# Reshaping an antibody Fv against a DUF4287 protein

The starting design was an antibody Fv lying across several helices of a DUF4287 domain-containing protein from Bacteroidota. All structures and outcomes here are computed predictions, untested by experiment.

Target: MNKINLTAYYATIKKKTGKTPGDFKTLAITKGYFENGILKPTIKAAEVIAWLKADFGLGHGHSLAIYHSLKEDVGQA

Starting Fv: VH: EVQLQQSGVELVRAGSSVKMSCKASGYTITSYAMNWVKQRPGQGLEWIGYNYQSIGLIAYNEKFKGKTTLTVDKSSSTAYMQLRSLTSEDSAVYFCARESNYYPFQGLGYWGQGTTLTVSS VL: DIQMTQIPSSLSASLGDRVSISCRASQDVDDGLNWYQQKPDGTIKLLIYFASSLESGVPSRFSGSGSGTDYSLTISNLEQEDIATYFCQQTYDVPSTFGGGTKLEIK

A model of the two together, with the target as the first chain:
Amino acid sequence: MNKINLTAYYATIKKKTGKTPGDFKTLAITKGYFENGILKPTIKAAEVIAWLKADFGLGHGHSLAIYHSLKEDVGQA
Amino acid sequence: EVQLQQSGVELVRAGSSVKMSCKASGYTITSYAMNWVKQRPGQGLEWIGYNYQSIGLIAYNEKFKGKTTLTVDKSSSTAYMQLRSLTSEDSAVYFCARESNYYPFQGLGYWGQGTTLTVSS
Amino acid sequence: DIQMTQIPSSLSASLGDRVSISCRASQDVDDGLNWYQQKPDGTIKLLIYFASSLESGVPSRFSGSGSGTDYSLTISNLEQEDIATYFCQQTYDVPSTFGGGTKLEIK
Repeated sequence: MNKINLTAYYATIKKKTGKTPGDFKTLAITKGYFENGILKPTIKAAEVIAWLKADFGLGHGHSLAIYHSLKEDVGQA
Repeated sequence: EVQLQQSGVELVRAGSSVKMSCKASGYTITSYAMNWVKQRPGQGLEWIGYNYQSIGLIAYNEKFKGKTTLTVDKSSSTAYMQLRSLTSEDSAVYFCARESNYYPFQGLGYWGQGTTLTVSS
Repeated sequence: DIQMTQIPSSLSASLGDRVSISCRASQDVDDGLNWYQQKPDGTIKLLIYFASSLESGVPSRFSGSGSGTDYSLTISNLEQEDIATYFCQQTYDVPSTFGGGTKLEIK
């Protein structure tokens, strides 16, 4: 994703939900999406998008931006 | 340079299926979502869906979900769209289009030349 | 689905003119709005993405503006090569949807 587009998406997400990407990471950890500090390989983009739409009313692009942050926020060997 | 080369004109009978191709060069086809767009005269542009293979995500316009199958073959660097149970309503020009950036819905910066499908009764 | 109403459906203008095309969404699309040009030969080109960002290689006489539900494409100093049909597209949600198009002719 273009860095400019991600910044705008995160600002809108914060405005609409009160939450940052870090907040969503905490929620995703609580949901069991993470193992050993990384997003489980079995958790696919479609599942994360469905969760974010259902629980927070986020649009498709905004949900993908959060999914991106969950993937990029964790070091992979 | 990024290029998308689509398969040629298709003339097919109603009730049959067709599989169109979109050959990508200048990048790794699985790294960007490949979108498909239908254009009928007087109907404008209609988004069919995209295949974003590197993250395992295929998104469909629900209108086309039972009509179409979107696939990507990495080894041949080719995206495909299959249309089934063809009717005259499927006669249109179909475009493949690649996203400008990683992760979709950022703008379709690269377009194929279009494939004209004519369905005869 | 998010409906995109594009006005006008056709437009006739003179070389050097400034024209604007309007695109209204049935709900807030949060700048998830792109503009495309389709030349008479059928080729399609991205002009503007994210409401107001100019795509690389697009002349600066094209500009996008608006927010929320109301967006515009402005073409300043019309040139012969601007004869085309112009489409807006929302990318806020699935399915992505296009406006009905605006056919621009030079009189």

Numbering runs sequentially along each chain. Heavy-chain Tyr50 and Phe105 and light-chain residues 92–94 surrounded target His60. On either side, heavy-chain Ile55 and Leu57 rested against target Ala45, and light-chain Phe50 covered target Ala8 and Tyr9. Each trial modified the reference, the best design up to that point.

## Trial 1: heavy-chain Y102P/P104L, light-chain V94I

In CDR-H3, Tyr102 grazed target Met1 and Pro104 touched target Leu64; in CDR-L3, Val94 met target His60. With these changes, predicted binding was enhanced, and all three entered the reference.

Leu104 reached target Asn5, Leu6 and Tyr9, Pro102 brushed target His68, and Ile94 stayed on target His60. Heavy-chain Tyr52 and Tyr103 gained hydrogen bonds to target His68 and Glu72, respectively, though some other contacts lapsed. Leucine's longer nonpolar side chain plausibly helped, but its contribution was not isolated.

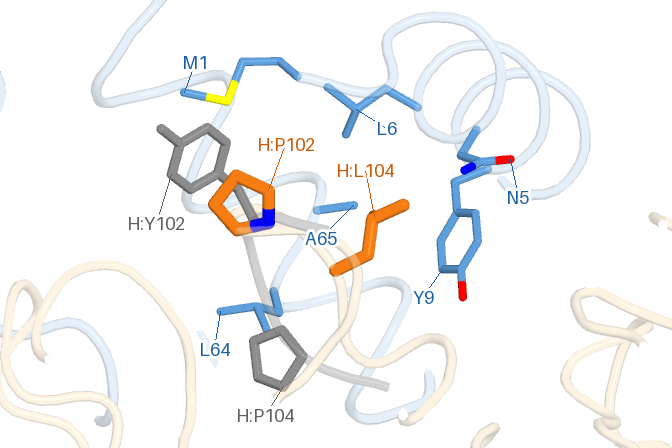
Heavy-chain P104L/Y102P near target Asn5, Leu6 and Tyr9, with the old binder overlaid on the new pose (old side chains gray, new orange, target blue). These views use one predicted model apiece and draw its polar contacts as dashes; the text follows the consensus of the predictions, so the two can differ.

## Trial 2: heavy-chain N101G/F105I/Q106S

Within CDR-H3, Asn101 skimmed the target's N-terminal end, Phe105 lay against target His60 and Gly61, and Gln106 hydrogen-bonded to target Asn5. The computed verdict was weaker binding.

Ile105 contacted target Tyr9 instead, and Ser106 had no lasting partner. Losing either the ring or the longer amide could explain the decline.

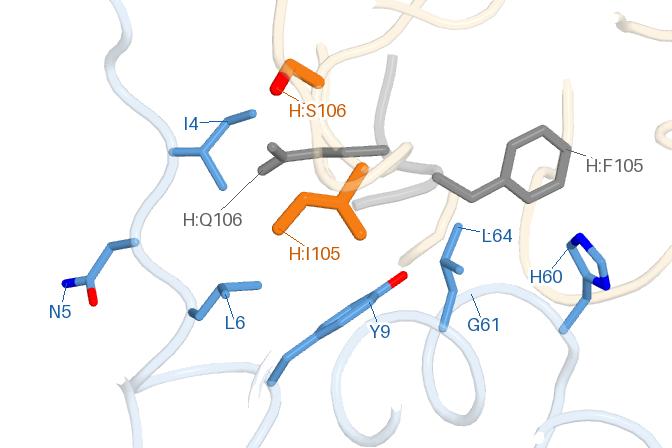
Heavy-chain F105I/Q106S with target Asn5, Tyr9 and His60.

## Trial 3: heavy-chain Y50N/Y52I/N101T

Tyr50 and Tyr52 of CDR-H2 hydrogen-bonded to target His60 and His68, respectively, while heavy-chain Asn101 was peripheral. So changed, the Fv was expected to bind less strongly.

Neither CDR-H2 replacement held a contact, probably for lack of reach, and Thr101 only grazed target Ile4.

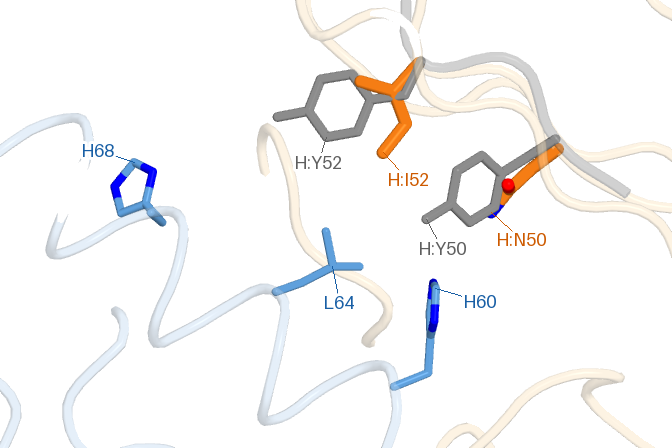
Heavy-chain Y52I/Y50N with target His60, Leu64 and His68.

## Trial 4: heavy-chain P102Y/Y103W

Pro102 brushed target His68, while Tyr103 touched target Met1, Leu6 and His68 and hydrogen-bonded to Glu72. Predicted affinity was essentially unaltered, so the reference stayed.

Trp103 preserved most of the packing, and Tyr102 made a backbone hydrogen bond with target His68. One large aromatic apparently substituted for another.

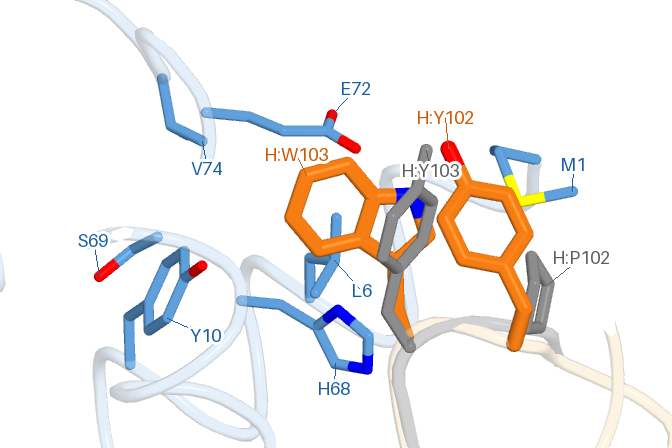
Heavy-chain Y103W/P102Y with target Leu6, His68 and Glu72.

## Trial 5: heavy-chain Y52K/I55K, light-chain D93S

Tyr52 engaged target His68, and Ile55 touched target Ala45, Tyr67 and His68. Asp93 of CDR-L3 formed a salt bridge with target Lys53. Modelled engagement fell far below the reference.

No reliable pose emerged. Adding lysines against a largely uncharged patch while removing a salt bridge may have been too costly.

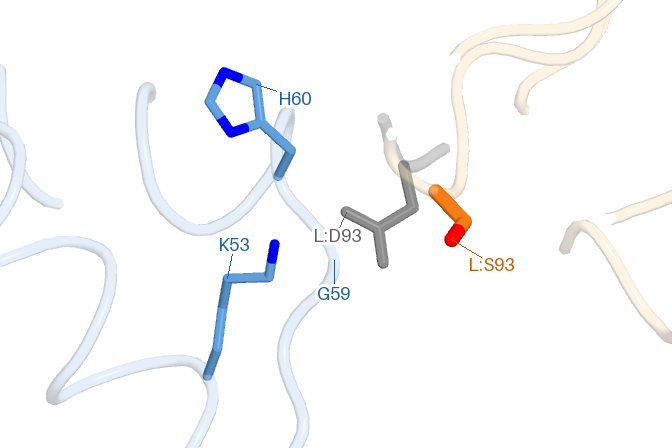
Light-chain D93S, overlaid on the earlier pose, with target Lys53, Gly59 and His60.

## Trial 6: heavy-chain L57H, light-chain T91E/D93L

Leu57 of CDR-H2 rested on target Ala46. In CDR-L3, Thr91 had no regular contact, whereas Asp93 held target Lys53 and the His60 backbone. With these substitutions, predicted binding was sharply reduced.

The Fv could not be placed with confidence. Losing Asp93 was again a suspect, though the other changes may have contributed.

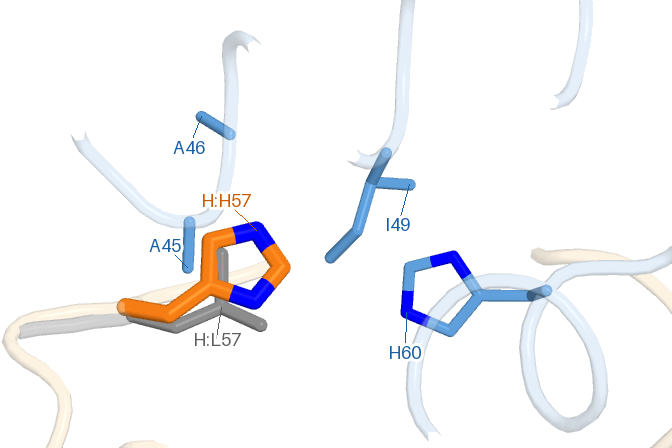
Heavy-chain L57H with target Ala45, Ala46 and Ile49.

## Trial 7: heavy-chain Y52G/F105W, light-chain Y92E

Tyr52 contacted target His68, Phe105 target His60 and Gly61, and Tyr92 of CDR-L3 target Gly59 and His62. The prediction came out worse.

Glu92 gained a salt bridge to target Lys16, but Gly52 lost contact and Trp105 kept only target His60. The new charge pair seemingly could not offset the lost aromatic packing.

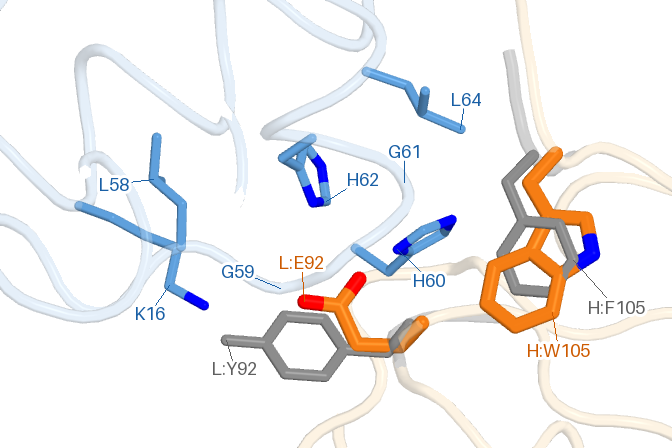
Light-chain Y92E and heavy-chain F105W with target Lys16, His60 and His62.

## Trial 8: heavy-chain Y52W/N101G, light-chain I94V

Tyr52 hydrogen-bonded to target His68, Asn101 skimmed target Asn2 and Asn5, and Ile94 touched target His60. Altered this way, the Fv was predicted to bind less tightly.

Trp52 lay against target Leu64 and His68 without the hydrogen bond, Gly101 lost contact, and Val94 retained its partner. Glycine may also have loosened CDR-H3.

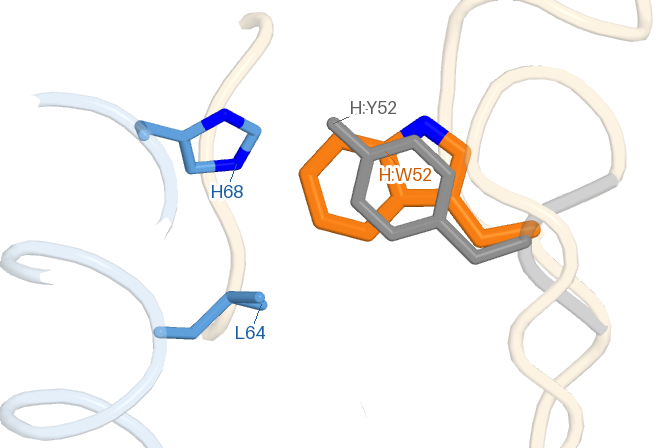
Heavy-chain Y52W with target Leu64 and His68.

## Trial 9: heavy-chain Y50L, light-chain I94H

Both original residues met target His60, Tyr50 through a hydrogen bond and Ile94 through packing. Computed affinity was severely compromised.

The pose was too uncertain to read. Removing the hydroxyl and introducing a polar ring probably disrupted the site that received this histidine.

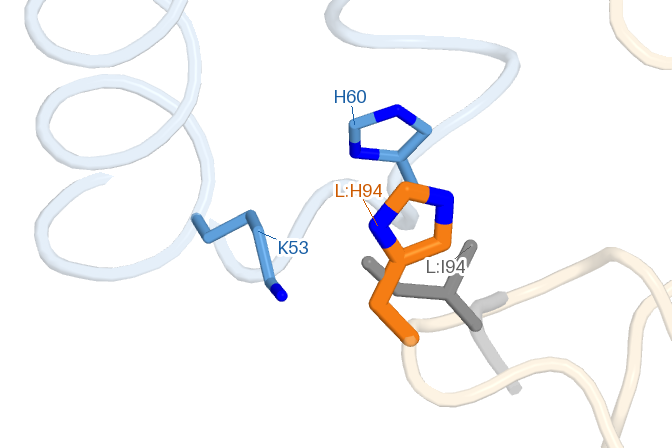
Light-chain I94H with target Lys53 and His60.

## Trial 10: heavy-chain F105A, light-chain F50V

Phe105 covered target His60 and Gly61, and Phe50 of CDR-L2 covered target Ala8 and Tyr9. The effect on modelled engagement was a large loss.

Both replacements merely grazed target Tyr9, and other light-chain contacts disappeared. The small side chains presumably left gaps where the rings had been.

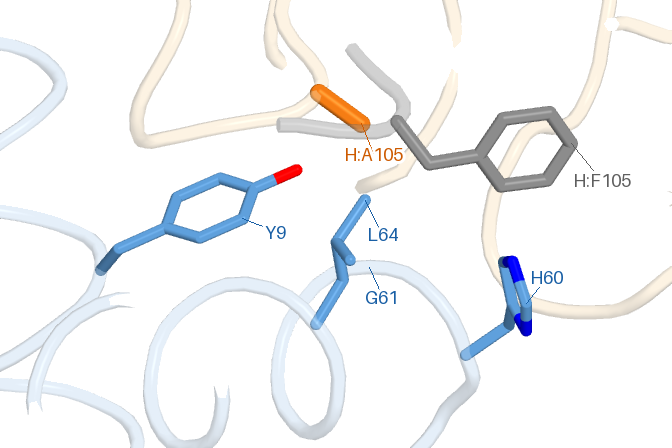
Heavy-chain F105A with target Tyr9, His60 and Gly61.

## Trial 11: heavy-chain L104R, light-chain D30N/F50G

Leu104 and Phe50 both contacted target Tyr9, while Asp30 of CDR-L1 paired with target Lys16. With all three replaced, predicted binding dropped steeply.

The pose shifted. Arg104 still reached target Leu6 and Tyr9, but Gly50 lost contact and Asn30 could not form the salt bridge. The missing phenyl ring was one plausible cause.

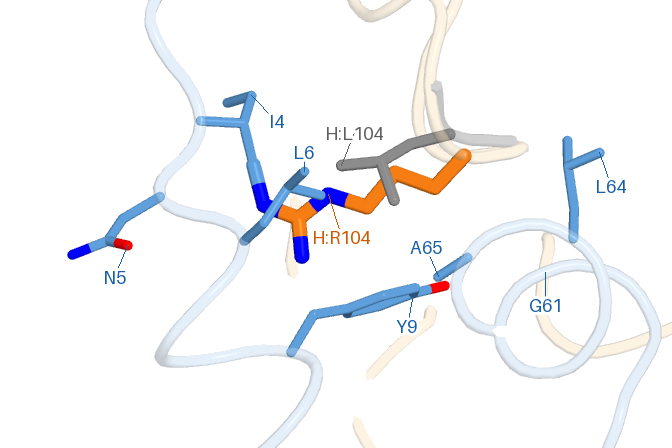
Heavy-chain L104R with target Asn5, Leu6 and Tyr9.

## Trial 12: heavy-chain Y52D/L104V

Tyr52 engaged target His68, and Leu104 spanned target Asn5, Leu6 and Tyr9. The computed verdict was roughly steady binding, and the reference was retained.

Val104 kept target Leu6 and Tyr9, suggesting that a smaller aliphatic residue could serve. Asp52 had no persistent contact, so the tyrosine's hydrogen bond looked dispensable, and its loss alone was unlikely to explain the earlier declines.

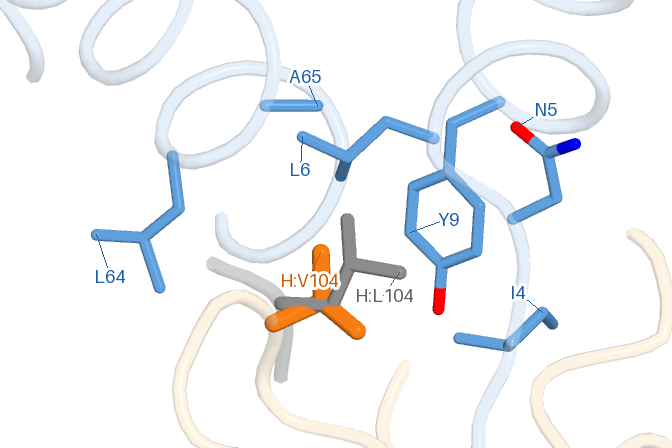
Heavy-chain L104V with target Asn5, Leu6 and Tyr9.

## Trial 13: heavy-chain L57S, light-chain F50L

Leu57 touched target Ala46, and Phe50 lay over target Ala8 and Tyr9. With this pair changed, the Fv was expected to bind far less strongly.

No dependable pose remained. Reduced nonpolar coverage on both flanks was a possible reason.

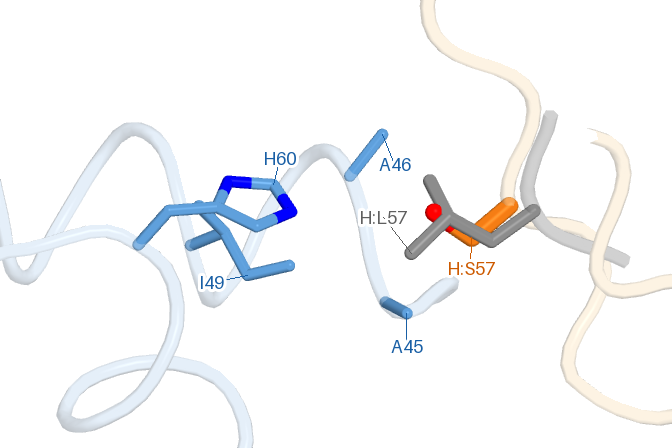
Heavy-chain L57S with target Ala45, Ala46 and Ile49.

## Trial 14: heavy-chain Y103R, light-chain D30R

Tyr103 hydrogen-bonded to target Glu72, and Asp30 paired with target Lys16. Predicted affinity was about the same, leaving the reference in place.

Arg103 kept most of the packing and formed a salt bridge with target Glu72, while Arg30 brought a like charge beside target Lys16. A gain and a penalty may have cancelled.

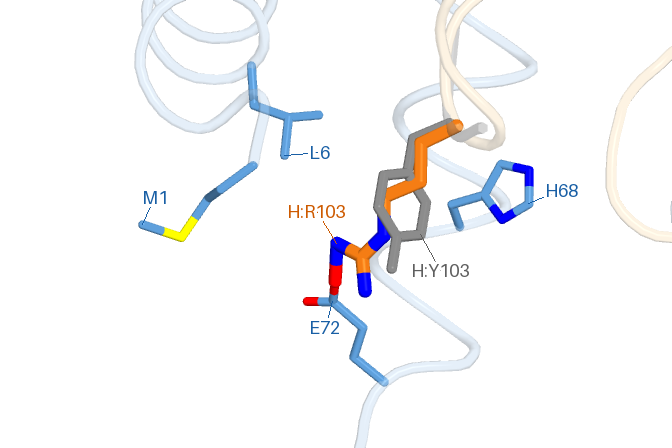
Heavy-chain Y103R with target Leu6, His68 and Glu72.

## Trial 15: light-chain S53N/T91S

Neither Ser53 in CDR-L2 nor Thr91 in CDR-L3 regularly touched the target. Modelled engagement improved, and this variant became the reference.

The replacements made no lasting contacts either. However, heavy-chain Pro102 now reached target Ala77, and heavy-chain Tyr103 traded its bond to target Glu72 for contacts along the target's C-terminal tail. Any effect was presumably indirect, as the contacts did not explain it.

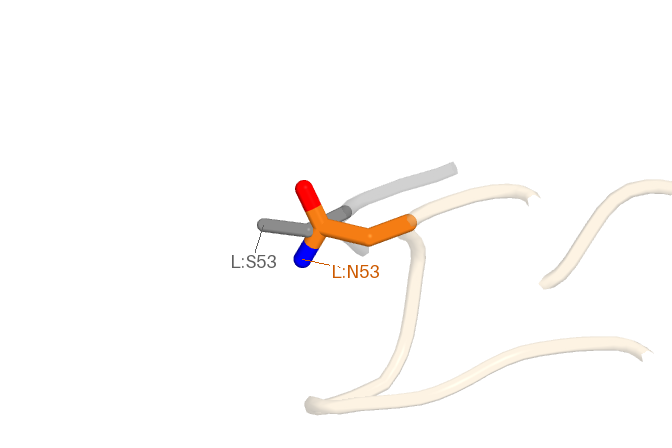
Light-chain S53N, with no target residue near enough to draw.

## Trial 16: heavy-chain F105T, light-chain Y92F/D93Y

All three original residues met the target's Gly59–His62 segment, and Asp93 also paired with target Lys53. With these changes, predicted binding was greatly reduced.

Thr105 contacted only target Tyr9, Phe92 lost a backbone hydrogen bond to target His60, and Tyr93 lacked the salt bridge. Together they probably loosened the hold on that segment.

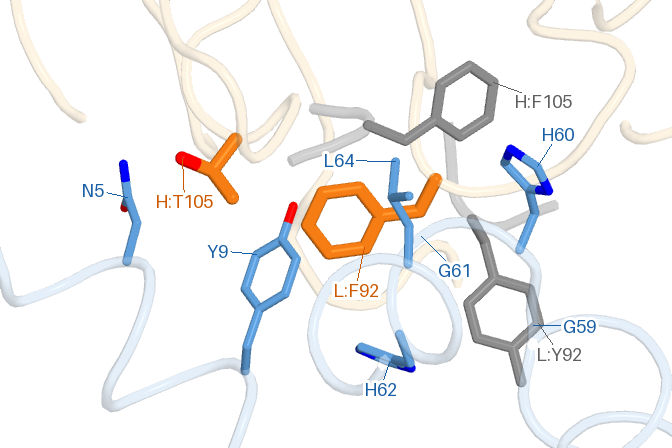
Light-chain Y92F and heavy-chain F105T with target Tyr9, His60 and His62.

## Trial 17: heavy-chain I55L/L104P, light-chain I94A

Ile55 touched target Ala45, Tyr67 and His68; Leu104 touched target Asn5, Leu6, Tyr9 and Ala65; Ile94 met target His60. The computed verdict was much weaker binding.

Ala94 kept its partner, but Leu55 made only glancing contacts, Pro104 reached just target Leu64, and heavy-chain Tyr52 disengaged. Poorer nonpolar fit was the likely cost.

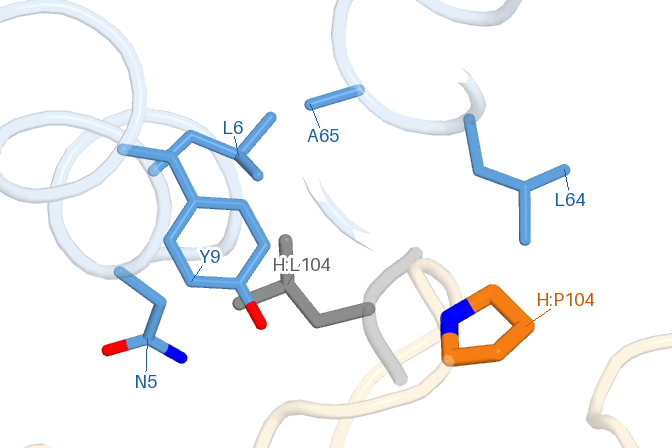
Heavy-chain L104P with target Leu6, Tyr9 and Leu64.

## Trial 18: heavy-chain P102V/Y103H/F105Y

Pro102 touched target Ala77, Tyr103 hydrogen-bonded along the target tail's backbone, and Phe105 covered target His60 and Gly61. Thus modified, the Fv was expected to bind less strongly.

Tyr105 preserved the ring's packing, but Val102 met target Ile4 instead and His103 made no stable contact. Releasing the tail may explain the loss.

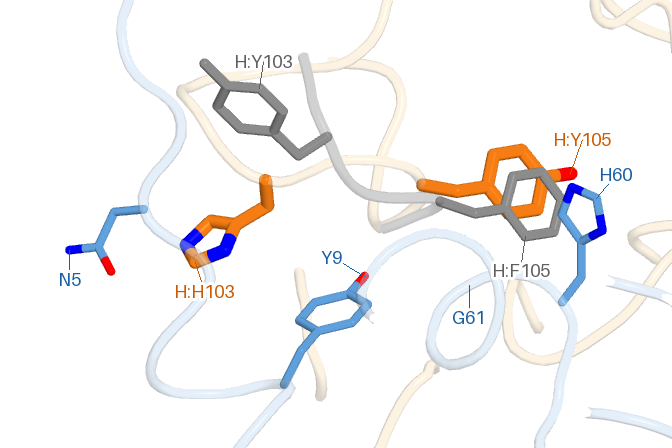
Heavy-chain Y103H/F105Y with target Tyr9, His60 and Gly61, the old binder overlaid on the new pose.

## The resulting design and the target's preferences

The best design came from trial 15 and carried heavy-chain Y102P/P104L and light-chain S53N/T91S/V94I. Its predicted binding was far better than the start's, with moderate confidence in the interface.

Final Fv: VH: EVQLQQSGVELVRAGSSVKMSCKASGYTITSYAMNWVKQRPGQGLEWIGYNYQSIGLIAYNEKFKGKTTLTVDKSSSTAYMQLRSLTSEDSAVYFCARESNPYLFQGLGYWGQGTTLTVSS VL: DIQMTQIPSSLSASLGDRVSISCRASQDVDDGLNWYQQKPDGTIKLLIYFASNLESGVPSRFSGSGSGTDYSLTISNLEQEDIATYFCQQSYDIPSTFGGGTKLEIK

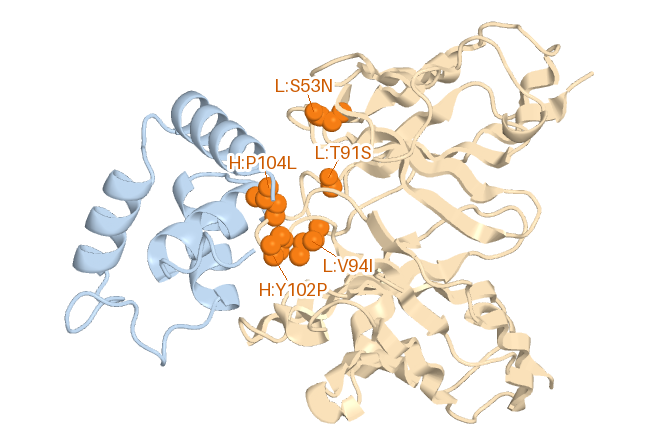
The final complex, target pale blue and Fv pale orange, with side chains that differ from the start as orange spheres.

The predictions favored enclosing target His60 with a hydrogen-bonding tyrosine at heavy-chain 50, phenylalanine at heavy-chain 105 and an aliphatic residue at light-chain 94. Alongside them, light-chain Tyr92 held the target backbone and light-chain Asp93 supplied an acid for target Lys53. Around target Tyr9, they favored an aromatic at light-chain 50 and leucine or valine at heavy-chain 104. Nonpolar heavy-chain Ile55 and Leu57 covered the opposite flank, and heavy-chain Tyr103 engaged the tail.

Heavy-chain 52 and light-chain 30 tolerated some substitutions, as did heavy-chain 103 with large replacements before the tail was engaged. Because changes came in groups, these assignments remain inferences. The predictions argued chiefly against shrinking the two phenylalanines, removing the acid at light-chain 93, or putting polar side chains at heavy-chain 55 and 57.